Interviewer: The starting design is an antibody Fv against a DUF3221 domain-containing protein from Bacillaceae.

The target: MKRIIFLFIFLLVGCGTSGQNGDVAEMTVTGYVLEVGERILINEKITEEEFETKTEQEIHDEYYLSSTFFSIRFVDQSVVSKLEVGQKVKIVVDGAIAESAPAQAKAREIEIVKE

The starting design: VH: QVQLVQSGAEVKKPGASVKVSCKGSGYTFTDYNIHWVRQAPGQRLEWIGEFDLVFLDAYYNQKFKGRVTLTVDISASTAYMELSSLRSEDTAVYYCARVNPPPRGVEVDEVWGQGTLVTVSS VL: DVVMTQSPLSLPVTPGEPASISCRSSQSLVQVGGLSFFNWYLQKPGQSPQLLIYGDRPGSSGVPDRFSGSGSGTDFTLKISRVEAEDVGVYYCMQYTLQPATFGQGTKVEIK

Computed backbone of the complex, before any changes:
């Protein structure tokens, strides 16, 4: 299947030059992990209840295209090894988000949020 | 059918540069990353770097940083690897490979070019 | 860099016999969702490398089921249940858990 990719690059320059300006806001995304692999698939709108009441196929059909794949290539191995489907995570985004369906991004840091 | 076709063999003198091309066909060029790997005669494969077509970024094995430049020409569906300040130990077959972006890839989709022999001799 | 050490480096075989190739990494290689970032490649004589095993799974649907990969941590194994003449070539393990990606020395499989 051919994908249409509309690349929209937010250049989130790591402009956190220390001592020169106030806080530079980090771009973060918080959501639930739908898939785990070489990238993780994150959706910001799915709820924890939906993991308990919907099948994997139903979740995929509803949320896949509105989700974001995050590359985890440069994320700390101690966090990466603990990632599982259904977790809530907070991700510090590295650079731009490509506006495809699903969107594509790179993670710099990932925090598993306890519920 | 998906193909990666590389430029022909090259003979270079020490100190010169070489630019190897890798033309993709049969697929959407910007959907995949391009990796570069080399193999000196009788030696193991060695990863050189990768060009990420989604973000238009290159990542390099630190061993080659400063001597290798990876670029693309999207309109020609072609990736390039340029290696400068050549030495005799750079004599190798250079490969490009197309790799599906994780994790859209429930199936792994990896295709290699035919290889380009670069010989560096005085 | 992570050093990958293959054993044996030369493996003469008789068609129909099983074969086993070991690869040891200098650092432990973590998994994500059960996926090892660890591959096996086969380079047949005169050809480009081909992805044989992706983690513990076939690299494509065309890879025969006689090939299987296993292992975790620092110790990984490729098994060929029944070697065929077409399986000759050099087998490489590769890790991409830690940057940069690194390959083993290769194991040359050849018919006795």

How does it sit?

Designer: Every pose and outcome here is computed, not measured. Numbering is sequential along each chain. HC and LC mark the antibody's heavy and light chains, and unmarked residues are the target's.

HC Phe55 lies against Ala98, Gln104, Ala105 and Lys106, while HC Glu50 and HC Asp57 form salt bridges with Arg73 and Lys106, respectively. LC Val32 meets the hydrophobic Val36, Ile72 and Val80, and LC Tyr54 and LC Tyr96 hydrogen-bond to Glu38.

Interviewer: What does HC Arg104→Trp do to the strength of the complex?

Designer: Nothing notable, in the prediction. This CDR-H3 arginine has no stable contact, whereas tryptophan rests against Glu35, Glu56 and His60. The added contact brings no clear benefit, so arginine stays.

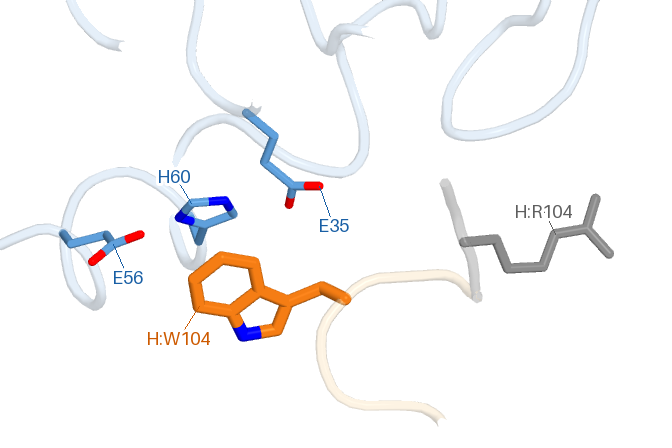
HC Arg104→Trp near Glu35, Glu56 and His60, with the old binder overlaid on the new pose, the old side chain gray, the new orange and target residues blue. Here and below, any dashes link polar atoms that lie close in one sampled model; the text follows the consensus of the predictions, so the two can differ.

Interviewer: Is the HC Pro102→His/LC Val32→Ile mutant better, worse or the same as the best design so far?

Designer: Far worse, as predicted binding goes, and it is dropped. Beforehand, HC Pro102 in CDR-H3 has no lasting contact, and LC Val32 in CDR-L1 occupies its hydrophobic patch. The mutant cannot be placed reliably. Losing proline might loosen the loop, or isoleucine might crowd the patch, but the two effects cannot be separated.

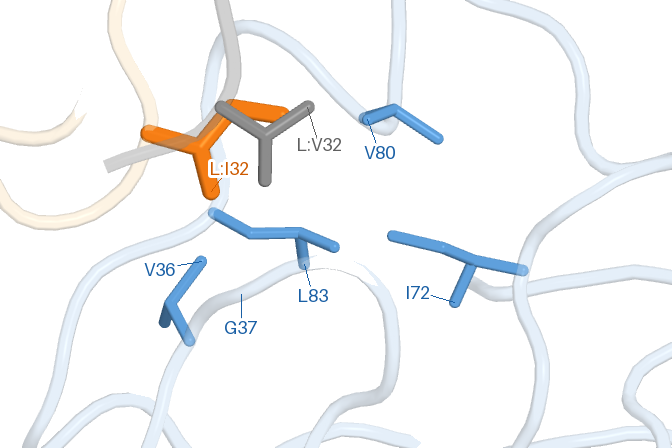
LC Val32→Ile with Val36, Gly37, Ile72, Val80 and Leu83.

Interviewer: Where does HC Val99→Arg land relative to the best design so far?

Designer: Above it, by prediction. Valine at this CDR-H3 position has no steady partner, while arginine forms a salt bridge with Glu38. The backbone of HC Arg104 also gains a hydrogen bond to Glu35. A long, positive side chain seems to suit this acidic stretch, and it is carried forward.

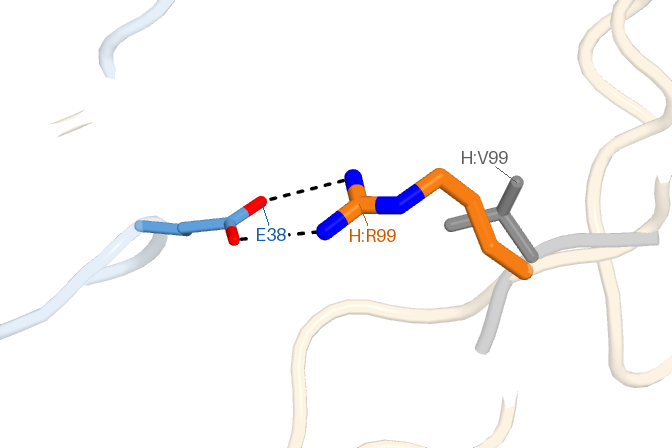
HC Val99→Arg beside Glu38.

Interviewer: Where does HC Glu50→Arg/LC Leu98→Ile stand against that design?

Designer: Far behind in the modelling, so neither substitution is kept. HC Glu50 in CDR-H2 pairs with Arg73, and LC Leu98 in CDR-L3 leans on Gln77, but the mutant has no dependable pose. Repulsion between two arginines is plausible, though the isoleucine may contribute.

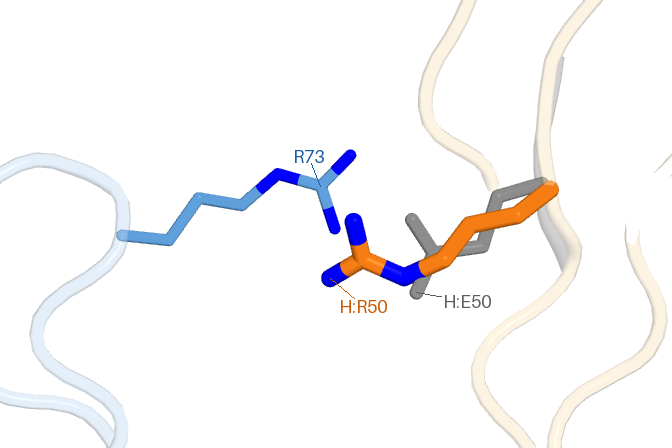
HC Glu50→Arg near Arg73, with the mutant overlaid on the earlier pose.

Interviewer: Tell me whether HC Arg99→Asn/LC Thr97→Ser affects binding.

Designer: It seems to: predicted binding weakens, and the pair is set aside. The shorter, neutral asparagine loses the Glu38 salt bridge. In CDR-L3, serine fails to keep the backbone hydrogen bond that threonine makes to Gln77. Nearby contacts shift too, with LC Gln31 gaining a hydrogen bond to Gln77 and HC Pro101 leaving Arg39. The lost charge pair probably matters, but this mutant doesn't isolate it.

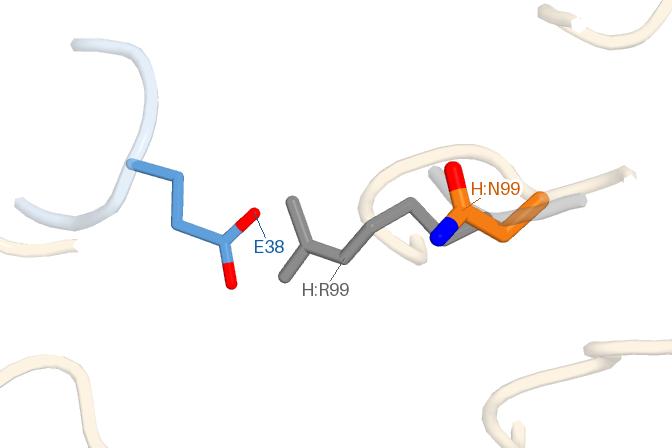
HC Arg99→Asn with Glu38.

Interviewer: What does HC Glu50→Ser/HC Phe55→Asn do to the complex?

Designer: It is predicted to weaken it greatly, so both originals stay. These CDR-H2 substitutions remove the charge facing Arg73 and the ring lying across Ala98 and Gln104 through Lys106. No trustworthy pose emerges, and either loss could be responsible.

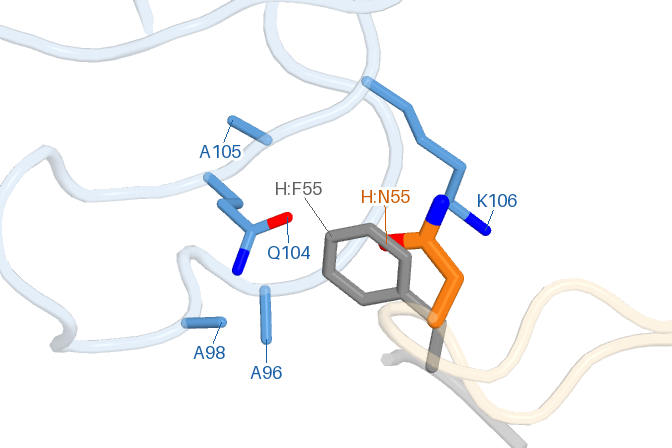
HC Phe55→Asn overlaid on the earlier pose, near Ala98, Gln104, Ala105 and Lys106.

Interviewer: Is HC Phe55→Glu alone better, worse or the same?

Designer: Far worse in the prediction, and it is discarded. Of phenylalanine's partners, glutamate keeps only Lys106, and the HC Arg104 backbone bond to Glu35 disappears as well. A surface with alanine methyl groups probably suits a nonpolar ring better than a carboxylate, which prefers water.

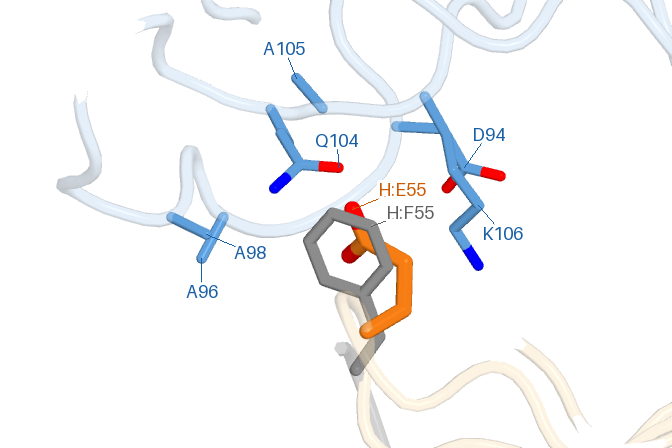
HC Phe55→Glu with Ala98, Gln104, Ala105 and Lys106.

Interviewer: Where does LC Tyr96→Asn land relative to the best design so far?

Designer: Below it, as modelled. This CDR-L3 tyrosine both hydrogen-bonds to Glu38 and lies against it. Asparagine only grazes Glu38, and LC Leu35 loses contact with Gly37. Asparagine can make hydrogen bonds but apparently lacks the reach, so tyrosine remains.

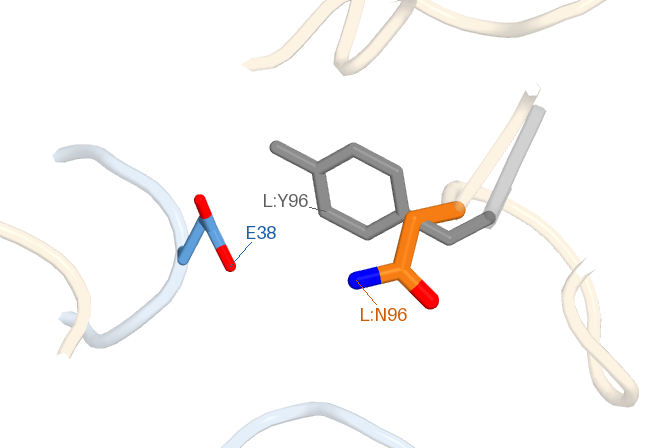
LC Tyr96→Asn beside Glu38.

Interviewer: Where does LC Leu35→Phe stand?

Designer: Ahead in predicted binding, and it is kept. In CDR-L1, leucine touches Gly37, while phenylalanine covers both Gly37 and Glu38. Glycine leaves the backbone accessible, which may suit a flat ring. Elsewhere, HC Pro101 gains a backbone hydrogen bond to Arg39, and LC Val32 trades Ile72 for Gly37 and Leu83, so the benefit may not be purely local.

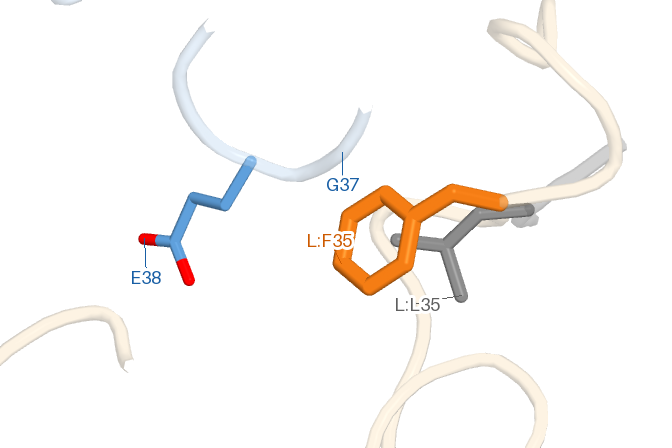
LC Leu35→Phe with Gly37 and Glu38.

Interviewer: Tell me whether HC Pro103→Thr/HC Gly105→Tyr affects binding.

Designer: It seems to: computed binding improves, and both CDR-H3 substitutions go forward. Threonine sits against Phe69 as proline does. Where glycine has no stable contact, tyrosine hydrogen-bonds to His60 and rests against His60 and Tyr64. HC Pro102 also takes over a Glu38 contact from HC Pro101, which loses its bond to Arg39. The new aromatic contacts are a tempting explanation, but replacing proline may also help the loop settle.

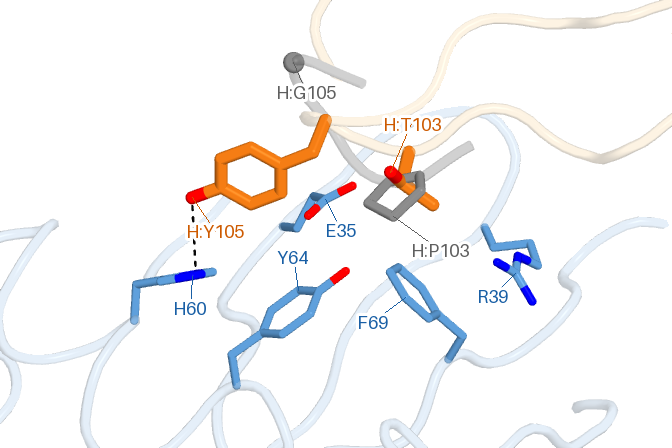
HC Pro103→Thr/HC Gly105→Tyr with Glu35, Arg39, His60, Tyr64 and Phe69.

Interviewer: What does LC Tyr96→Arg do to the strength of the complex?

Designer: Weakens it, according to the prediction, so tyrosine stays. Arginine replaces the ring's packing and hydrogen bond with a salt bridge to Glu38, but also comes close to Arg73. That repulsion and the missing ring probably outweigh the new attraction.

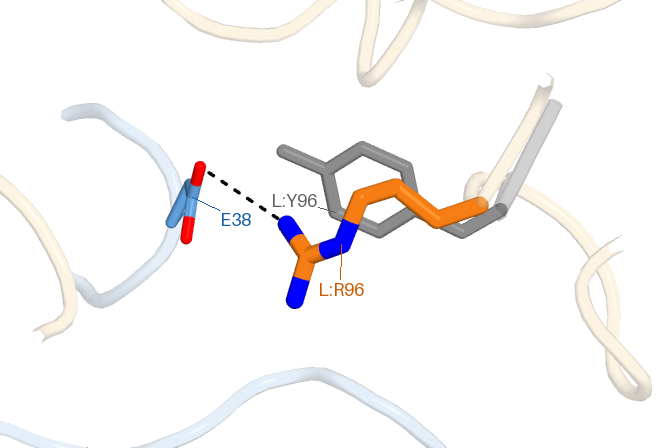
LC Tyr96→Arg beside Glu38.

Interviewer: Is LC Gln31→His better, worse or the same as the best design so far?

Designer: About the same, as computed. Either side chain at this CDR-L1 position merely brushes Val80 and Ser81. A salt bridge appears elsewhere, between HC Asp31 and Arg3, without evident benefit. Glutamine is retained.

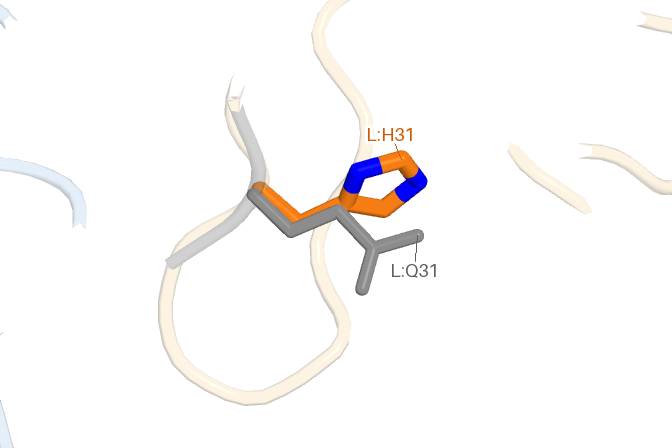
LC Gln31→His, with no target residue near enough to be drawn.

Interviewer: Where does HC Phe55→Asp land?

Designer: Below the best design so far in the modelling, and it is not kept. Aspartate forms a salt bridge with Lys106 but gives up the ring's broad packing. HC Tyr105 also loses its His60 hydrogen bond and Tyr64 contact. As with glutamate, a complementary charge appears to be a poor exchange for covering this surface.

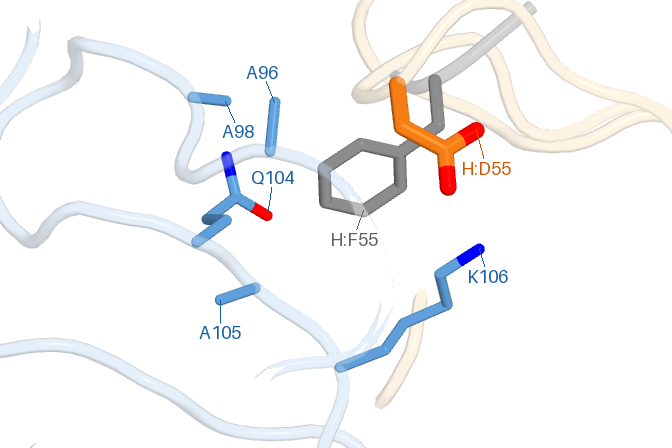
HC Phe55→Asp with Ala98, Gln104, Ala105 and Lys106.

Interviewer: Where does LC Val32→Leu stand against the best design so far?

Designer: About level in predicted binding, so valine stays. In this design valine touches Val36, Ile72 and Val80, while leucine exchanges Ile72 for Leu83. The patch seems to accept either set of hydrophobic contacts.

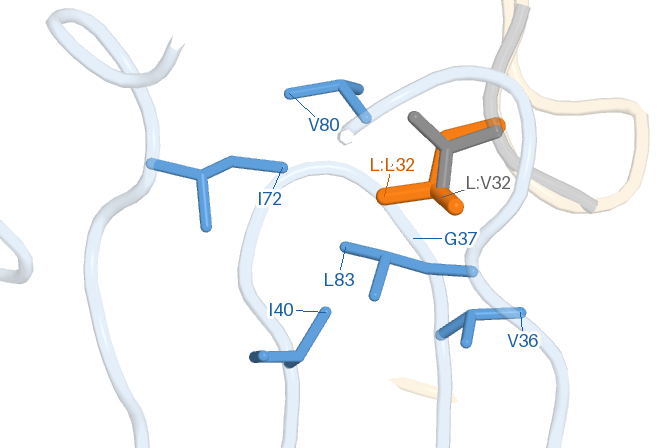
LC Val32→Leu with Val36, Ile72, Val80 and Leu83.

Interviewer: Which design comes out best overall?

Designer: The one carrying HC Val99→Arg/HC Pro103→Thr/HC Gly105→Tyr/LC Leu35→Phe. It is predicted to bind far better than the start, with a confidently modelled interface.

Its sequence: VH: QVQLVQSGAEVKKPGASVKVSCKGSGYTFTDYNIHWVRQAPGQRLEWIGEFDLVFLDAYYNQKFKGRVTLTVDISASTAYMELSSLRSEDTAVYYCARRNPPTRYVEVDEVWGQGTLVTVSS VL: DVVMTQSPLSLPVTPGEPASISCRSSQSLVQVGGFSFFNWYLQKPGQSPQLLIYGDRPGSSGVPDRFSGSGSGTDFTLKISRVEAEDVGVYYCMQYTLQPATFGQGTKVEIK

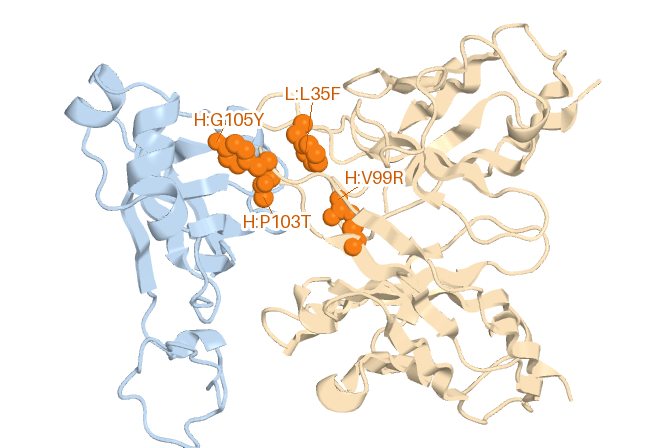
The whole final complex, with the target pale blue, the binder pale orange and side chains that differ from the start as orange spheres.

Interviewer: What does this target want from a binder?

Designer: The predictions favor surrounding Glu38 with a long positive side chain at HC 99, a hydrogen-bonding ring at LC 96, and an aromatic at LC 35 that also covers Gly37. They favor phenylalanine at HC 55, and HC Thr103 together with HC Tyr105, facing Phe69, His60 and Tyr64. LC 32 takes valine or leucine. HC Glu50 opposite Arg73 looks worth preserving, though that evidence comes only from double substitutions.

They disfavor exchanging the rings at HC 55 or LC 96 for charged or small polar side chains, even when a salt bridge results, and they suggest keeping positive charge away from Arg73.